The target was large ribosomal subunit protein uL29 from Campylobacterales.

Target sequence: MKMKFIELKDKDINELKSMLKEKKAELFKLRLELKTMQLTNPSQIAVVRKDIARINTAISAKENS

Starting nanobody, numbered sequentially along the chain: QVQLVESGGGMVQPGGSLRLSCAASGFTLSDADNHWVRRAPGKGPEWVSTIFEGDSGTSYADSVEGRFTISRDNAKNTLYLQMNSLKPEDTALYYCAKEEIITDYDSKVYWGQGTQVTVSS

In silico complex, binder last:
């Protein structure tokens, strides 16, 4: 499941920073589940990592404008 | 030395409340992301809640949202978990955890020894 770019570009920087933190918490949860063989879909880690990268790009774009 | 010491666990009836504490030493709690994680009997660890560095926000697992509140007292260097409307499913050993970020995608986690919460009639 991809995070859509349009959802990011309309958000202010404080919303983007909040989303980043929630995604980081989600990544912690997924790593914990992987270590304990509870994670049924390991590709979720890659999805969340890509979402984090997109949010960081959006933050950078706003800080450079 | 980094140390995390949980306390406040106990036995309560369903619908009851408890407040867990995590006293930290060797580091400043607000300089890191801090987590509560629980391990129910016969199950693997389950993430419960996170408070982010600098008091910049909180996050909760769906199973506890609306019932649990994570907080931090920076003056006492202590992390809290206020647990309300407790259910038998909340029975677990509860750990606090400090996350040391290495990169945006990787971290080292420090754990306490845990405090037992038992919700039973």
């Amino acid at each position: 499941m991809k995070m859509k770019f349009i959802e990011l570009k309309d958000k202010d920087i404080n919303e983007l920073k909040s989303m980043l933190k929630e995604k980081k918490a989600e990544l912690f949860k997924l790593r914990l589940e992987l270590k304990t063989m509870q994670l049924t879909n390991p590709s979720q880690i890659a999805v969340v990592r890509k979402d984090i990268a997109r949010i960081n790009t959006a933050i950078s774009a706003k800080e450079n404008s | 030395q980094v140390q995390l010491v949980e306390s406040g666990g106990g036995m309560v009836q369903p619908g009851g409340s408890l407040r867990l504490s995590c006293a930290a030493s060797g580091f400043t709690l607000s300089d890191a992301d801090n987590h509560w994680v629980r391990r129910a009997p016969g199950k693997g660890p389950e993430w419960v809640s996170t408070i982010f560095e600098g008091d910049s926000g909180t996050s909760y697992a769906d199973s506890v949202e609306g019932r649990f509140t994570i907080s931090r007292d920076n003056a006492k260097n202590t992390l809290y978990l206020q647990m309300n409307s407790l259910k038998p499913e909340d029975t677990a050993l509860y750990y606090c955890a400090k996350e040391e970020i290495i990169t945006d995608y990787d971290s080292k986690v420090y754990w306490g020894q845990g405090t037992q919460v038992t919700v039973s009639s």

All structures and outcomes described here were computed predictions, not measurements.

## Step 1: F52E

Binder F52, in CDR2, rested against target K21 and A25. Its replacement by glutamate was computed to be strongly unfavorable, and the starting design remained the running best. The variant could not be placed reliably on the target. A carboxylate might seem suited to a nearby lysine, but the ring probably mattered as a nonpolar cover for the alanine and the lysine's hydrocarbon stem.

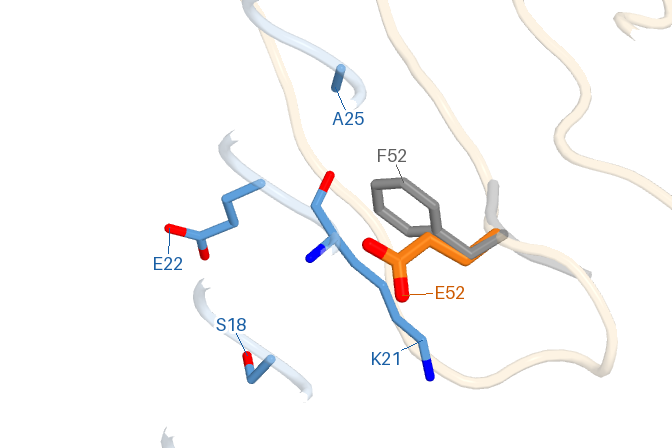
F52E is overlaid on the earlier pose, with the old side chain gray, the new one orange, and target S18, K21, E22 and A25 blue. Only one of the repeated predictions is pictured each time, with dashes for its possible hydrogen bonds; the description keeps to bonds found in a majority of the models.

## Step 2: E99Y

In CDR3, binder E99 lay against target F28 and formed a salt bridge with R31. Tyrosine here was expected to hurt and was not kept. No dependable pose emerged, so the lost charge and added bulk were only possible explanations.

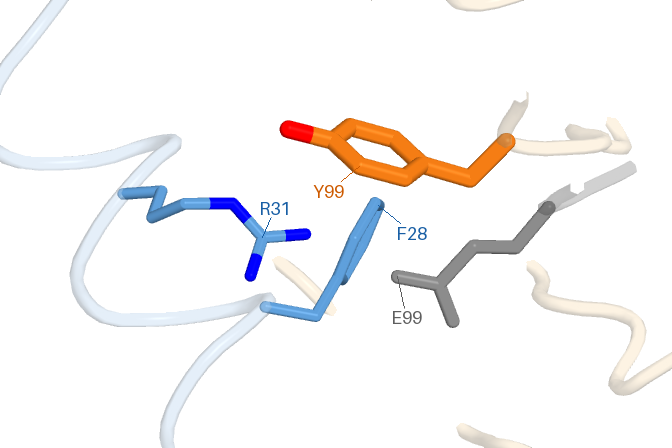
E99Y is overlaid on the earlier pose beside target F28 and R31.

## Step 3: S56G

Binder S56, in CDR2, only grazed target K21. Glycine was computed to be favorable, and this variant became the running best. G56 made no lasting contact itself, but neighboring binder D55 gained a salt bridge with target K21. Glycine's backbone freedom may have let the loop settle more comfortably.

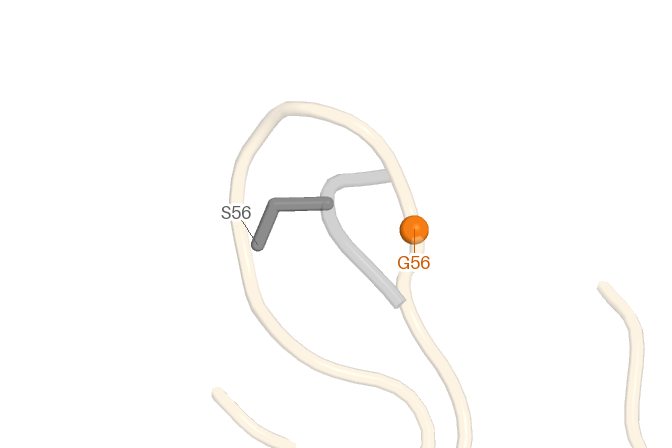
S56G is shown with the old binder overlaid on the new pose and no target residue near enough to draw.

## Step 4: E99R

In the running best, binder E99 just brushed target F28. Reversing its charge was expected to hurt, so glutamate stayed. R99 sat near target R31, where the positive charges probably repelled. Binder P45 also lost its backbone hydrogen bond to target Q38, although binder D33 gained a salt bridge with target K24 and binder F52 gained contact with target A25.

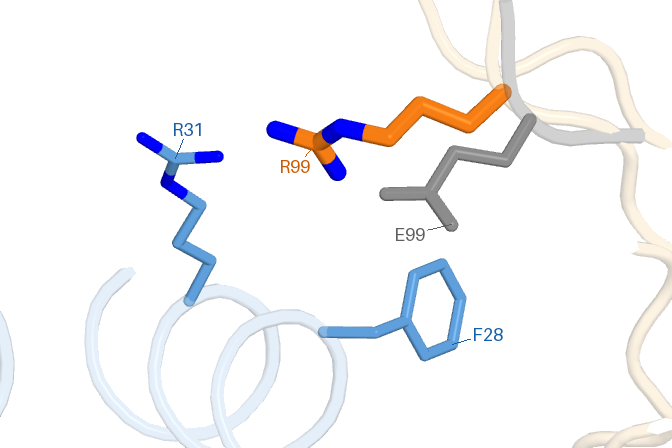
E99R is shown with target F28 and R31.

## Step 5: Y105R

Binder Y105, in CDR3, made a backbone hydrogen bond to target R31 and leaned on R49. Arginine was expected to help, and it joined S56G in the running best. R105 kept both contacts despite bringing a like charge near target R49, and binder D33 gained a salt bridge with target K24. The local contacts did not explain the gain, which may have reflected a shift in the overall fit.

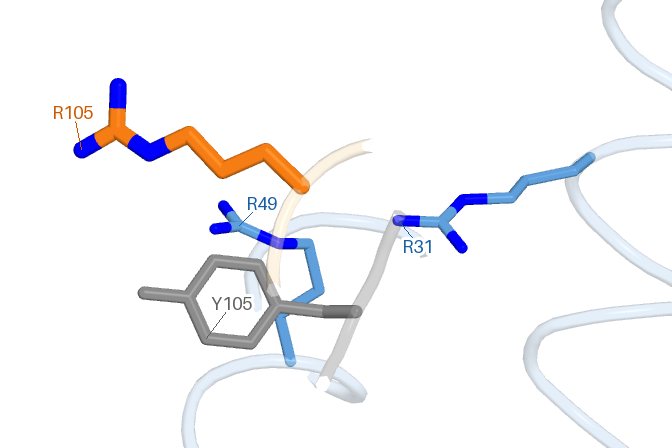
Y105R is shown near target R31 and R49, with the old binder overlaid on the new pose.

## Step 6: H35V

Binder H35, in CDR1, sat against target F28. Valine was computed to be highly unfavorable and was discarded. V35 still reached F28, but binder V109 no longer did, and binder P45 and R105 lost their backbone hydrogen bonds to the target. New contacts, including a salt bridge from binder E99 to target R31, did not compensate. Histidine's flat, polar ring may have seated F28 in a way that valine could not.

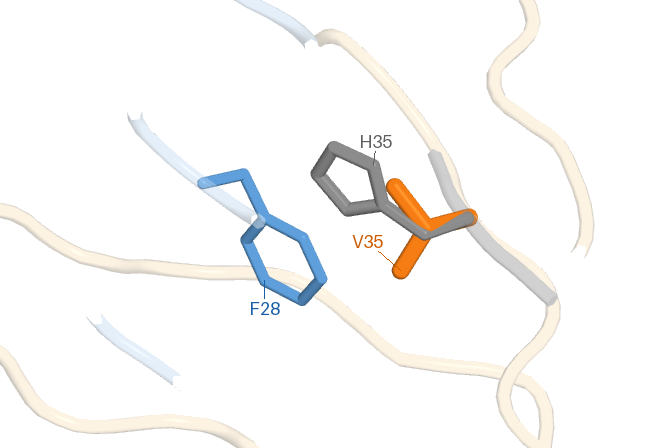
H35V is shown beside target F28.

## Step 7: F52Y

This replacement added a hydroxyl to binder F52, which lay against target K21. It was expected to hurt badly, and phenylalanine was retained. As with glutamate, no reliable pose was found. The two results suggested that this site tolerated polar groups poorly, though tyrosine's extra length could also have mattered.

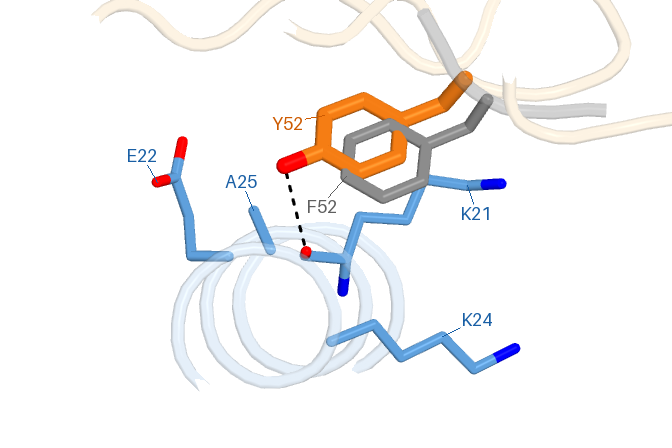
F52Y is shown with target K21, E22, K24 and A25.

## Step 8: R105P

Binder R105 contacted target R49 and made a backbone hydrogen bond to R31. Proline, computed to be very unfavorable, was not adopted. It scarcely reached R49, the bond to R31 vanished, and binder P45 lost its bond to target Q38, although binder E99 regained its salt bridge. Proline's short, rigid ring probably distorted the loop.

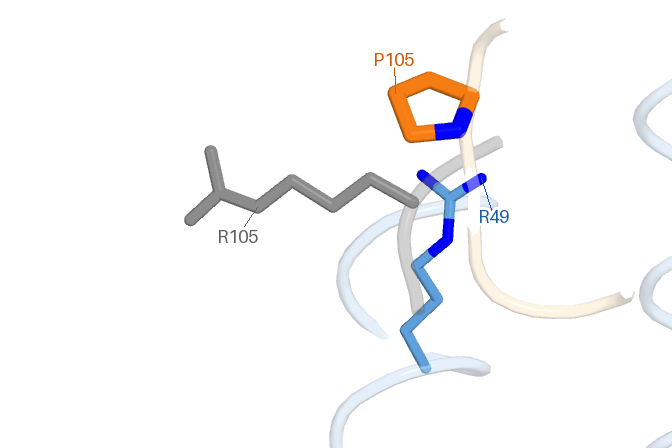
R105P is shown near target R49, with the old binder overlaid on the new pose.

## Step 9: S59R/E99I

Binder S59, in CDR2, hydrogen-bonded to target E22, while binder E99 lightly touched target F28 and R31. Together the replacements were expected to hurt greatly, and neither was kept. R59 hydrogen-bonded to target S18 and lay along E22, and I99 packed against target F28 and R31. Meanwhile, binder P45 and R105 lost their backbone hydrogen bonds, and binder V109 left target F28. The new contacts may have displaced more useful ones, but neither replacement could be blamed alone.

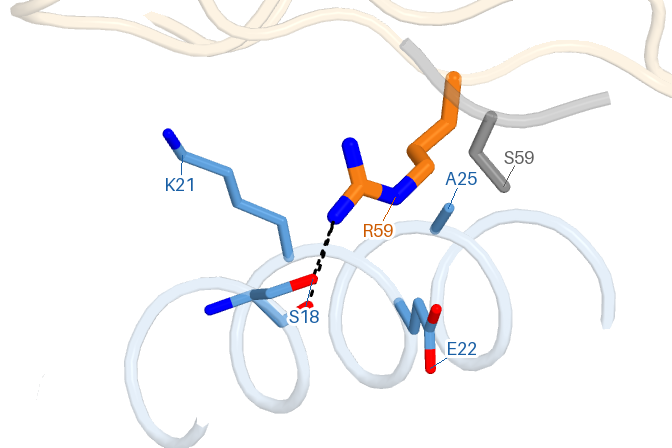
S59R is shown with target S18, K21, E22 and A25.

## Step 10: R105L

Leucine replaced binder R105, which bonded to target R31 through the backbone and sat close to the positive R49. The change was computed to be unfavorable, leaving arginine in place. L105 still packed against R49, now without charge repulsion, but lacked the bond to R31. Perhaps the long, flexible arginine supported a better loop conformation.

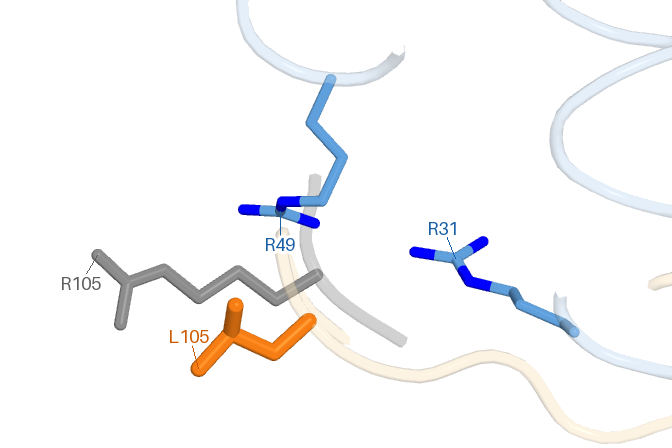
R105L is shown with target R31 and R49.

## Step 11: T50M

Binder T50, in CDR2, made only glancing contact with target A25. Methionine was expected to hurt severely and was dropped. M50 packed against A25, but binder W47 lost its own contact with that alanine, and binder P45 lost its bond to target Q38. The longer side chain probably crowded a surface that the framework already covered.

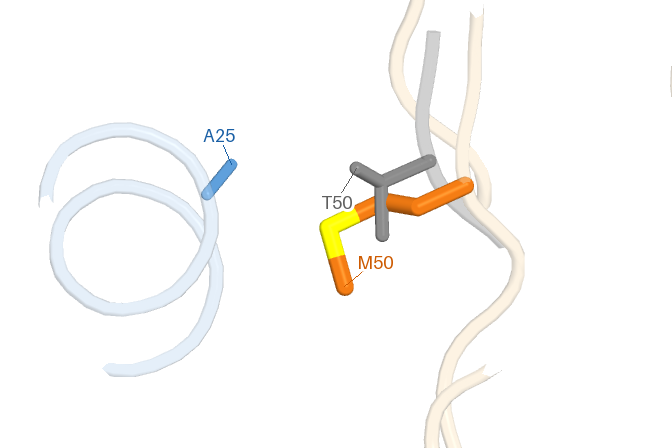
T50M is shown beside target A25.

## Step 12: T103S/S107N

In CDR3, binder T103 had no persistent target contact, and binder S107 only skimmed target R31. The pair was computed to be favorable, and both replacements entered the running best. S103 likewise made no steady contact, whereas N107 formed backbone and side-chain hydrogen bonds with target K35. These plausibly outweighed the loss of the backbone bond from binder R105 to target R31, although this step alone could not divide the credit.

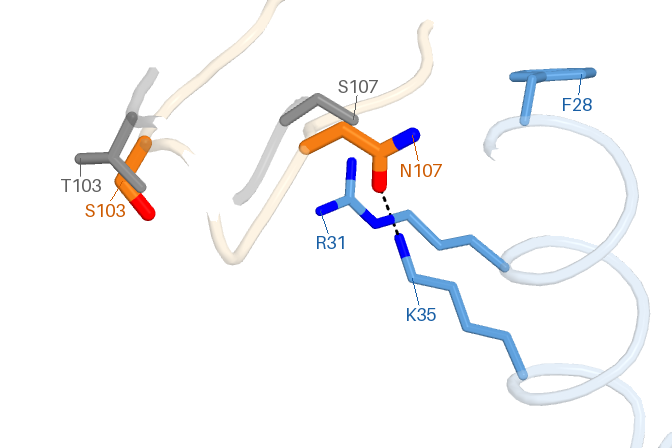
T103S/S107N is shown with target F28, R31 and K35.

## Step 13: G57S/N107S

Binder G57, in CDR2, grazed target K21, and binder N107 hydrogen-bonded to target K35. This combination was expected to hurt substantially, so the running best stood. S57 packed against and hydrogen-bonded to K21, but S107 lost the K35 bonds. Binder F52 also left target A25, and the backbone bond to target R31 passed from binder D104 to R105. Changes in either loop could have contributed.

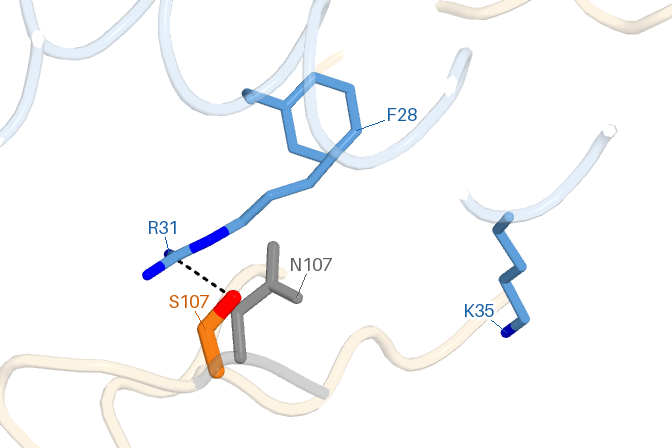
N107S is shown with target F28, R31 and K35.

## Step 14: H35M

Binder H35, still resting on target F28, was replaced by methionine. The result was computed to be strongly unfavorable, and histidine stayed. M35 also packed against F28, so the contacts offered no explanation. Taken with valine, the result suggested that ring shape or polarity mattered beyond simple hydrophobic contact.

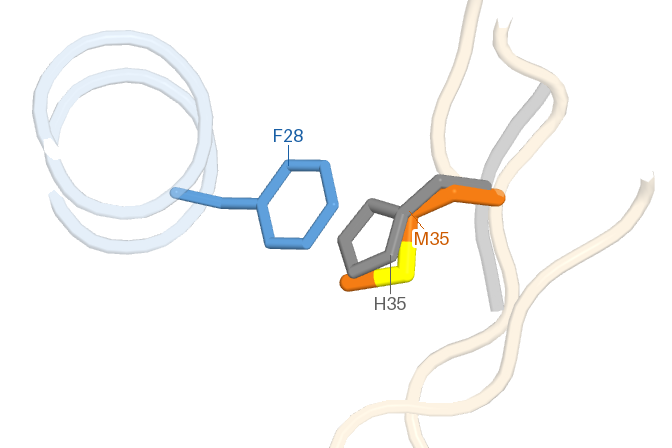
H35M is shown beside target F28.

## Step 15: N107S

Binder N107, hydrogen-bonded to target K35, was returned to serine with no other change. This was expected to hurt and was not carried forward. S107 merely brushed target R31 and K35. Binder D104 lost its backbone bond to target R31 and its salt bridge with R49, and binder E99 lost its packing against target F28, while binder R105 regained its backbone bond. This isolated the value of asparagine, whose longer reach probably helped to position CDR3.

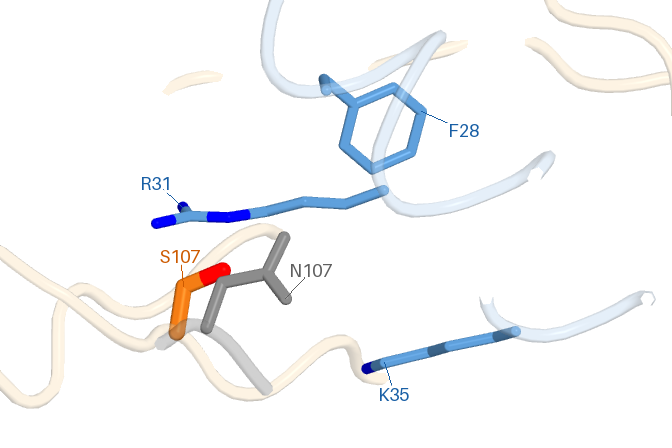
N107S is shown near target F28, R31 and K35.

## Step 16: N107Y

Tyrosine took the place of binder N107, the hydrogen-bonding partner of target K35. It was computed to be highly unfavorable and was set aside. Y107 lay against target R31 and made neither bond to K35, a loss that a renewed salt bridge from binder E99 to target R31 did not offset. The ring was probably too large to put its hydroxyl where the amide had been.

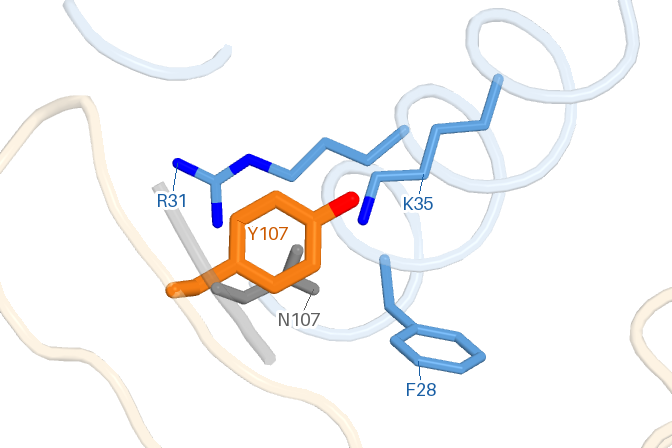
N107Y is shown with target F28, R31 and K35.

## Step 17: N107V

Binder N107, with its bonds to target K35, was exchanged for the similarly sized valine. The replacement was expected to hurt, so asparagine remained. V107 packed against target R31 without bonding to K35, and binder D104 lost its backbone bond to R31. Serine, tyrosine and valine had all given up the K35 bonds, the likeliest shared cause of their outcomes.

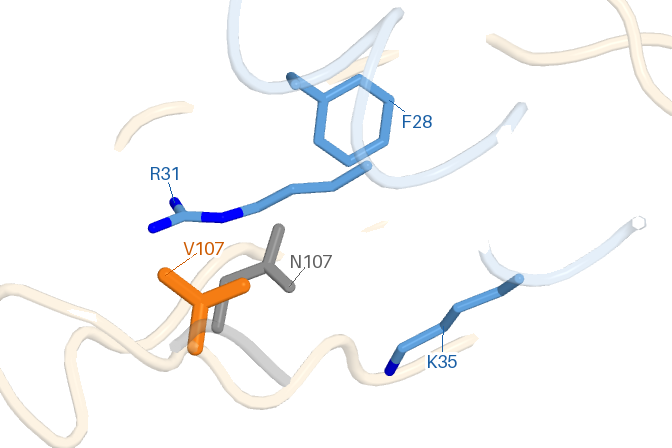
N107V is shown with target F28, R31 and K35.

## The resulting design

The overall best design came from step 12 and carried S56G/T103S/Y105R/S107N. It was computed to be far more favorable than the start, and its interface was predicted with confidence.

Final sequence: QVQLVESGGGMVQPGGSLRLSCAASGFTLSDADNHWVRRAPGKGPEWVSTIFEGDGGTSYADSVEGRFTISRDNAKNTLYLQMNSLKPEDTALYYCAKEEIISDRDNKVYWGQGTQVTVSS

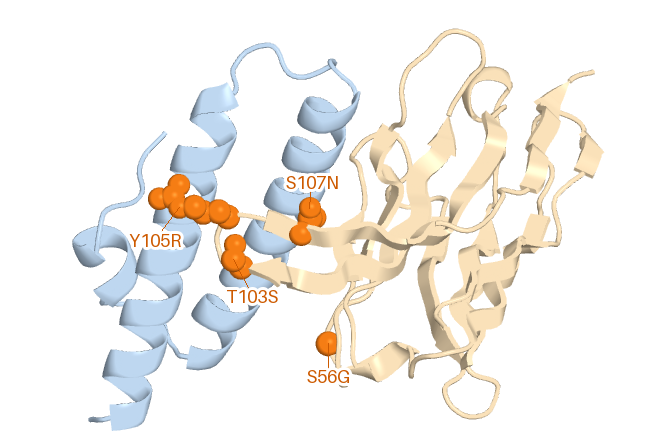
The whole final complex is shown with the target pale blue, the binder pale orange, and side chains that differ from the start as orange spheres.

The predictions favored a binder that covered the target's helical patch of A25, F28 and L32. Binder H35, V37, P45, W47, F52, E99, V109 and W111 supplied that cover, mostly through aromatic or nonpolar side chains. Of these, only positions 35, 52 and 99 were varied, and they preferred histidine, phenylalanine and glutamate, respectively.

Polar contacts surrounded the patch, pairing binder D33, S59, D104 and N107 with target K24, E22, R49 and K35, respectively. Asparagine at binder position 107 had the clearest support. Glycine at 56 and arginine at 105 were also favored, perhaps through loop shape, while S103 had no demonstrated benefit of its own.

In the binder, the predictions argued against polar groups at 52, aliphatic side chains at 35, extra bulk at 50, positive charge at 99 and proline at 105. They also cautioned against trading established contacts for new ones, since several unfavorable variants gained a salt bridge or closer packing while losing the backbone bond from binder P45 to target Q38.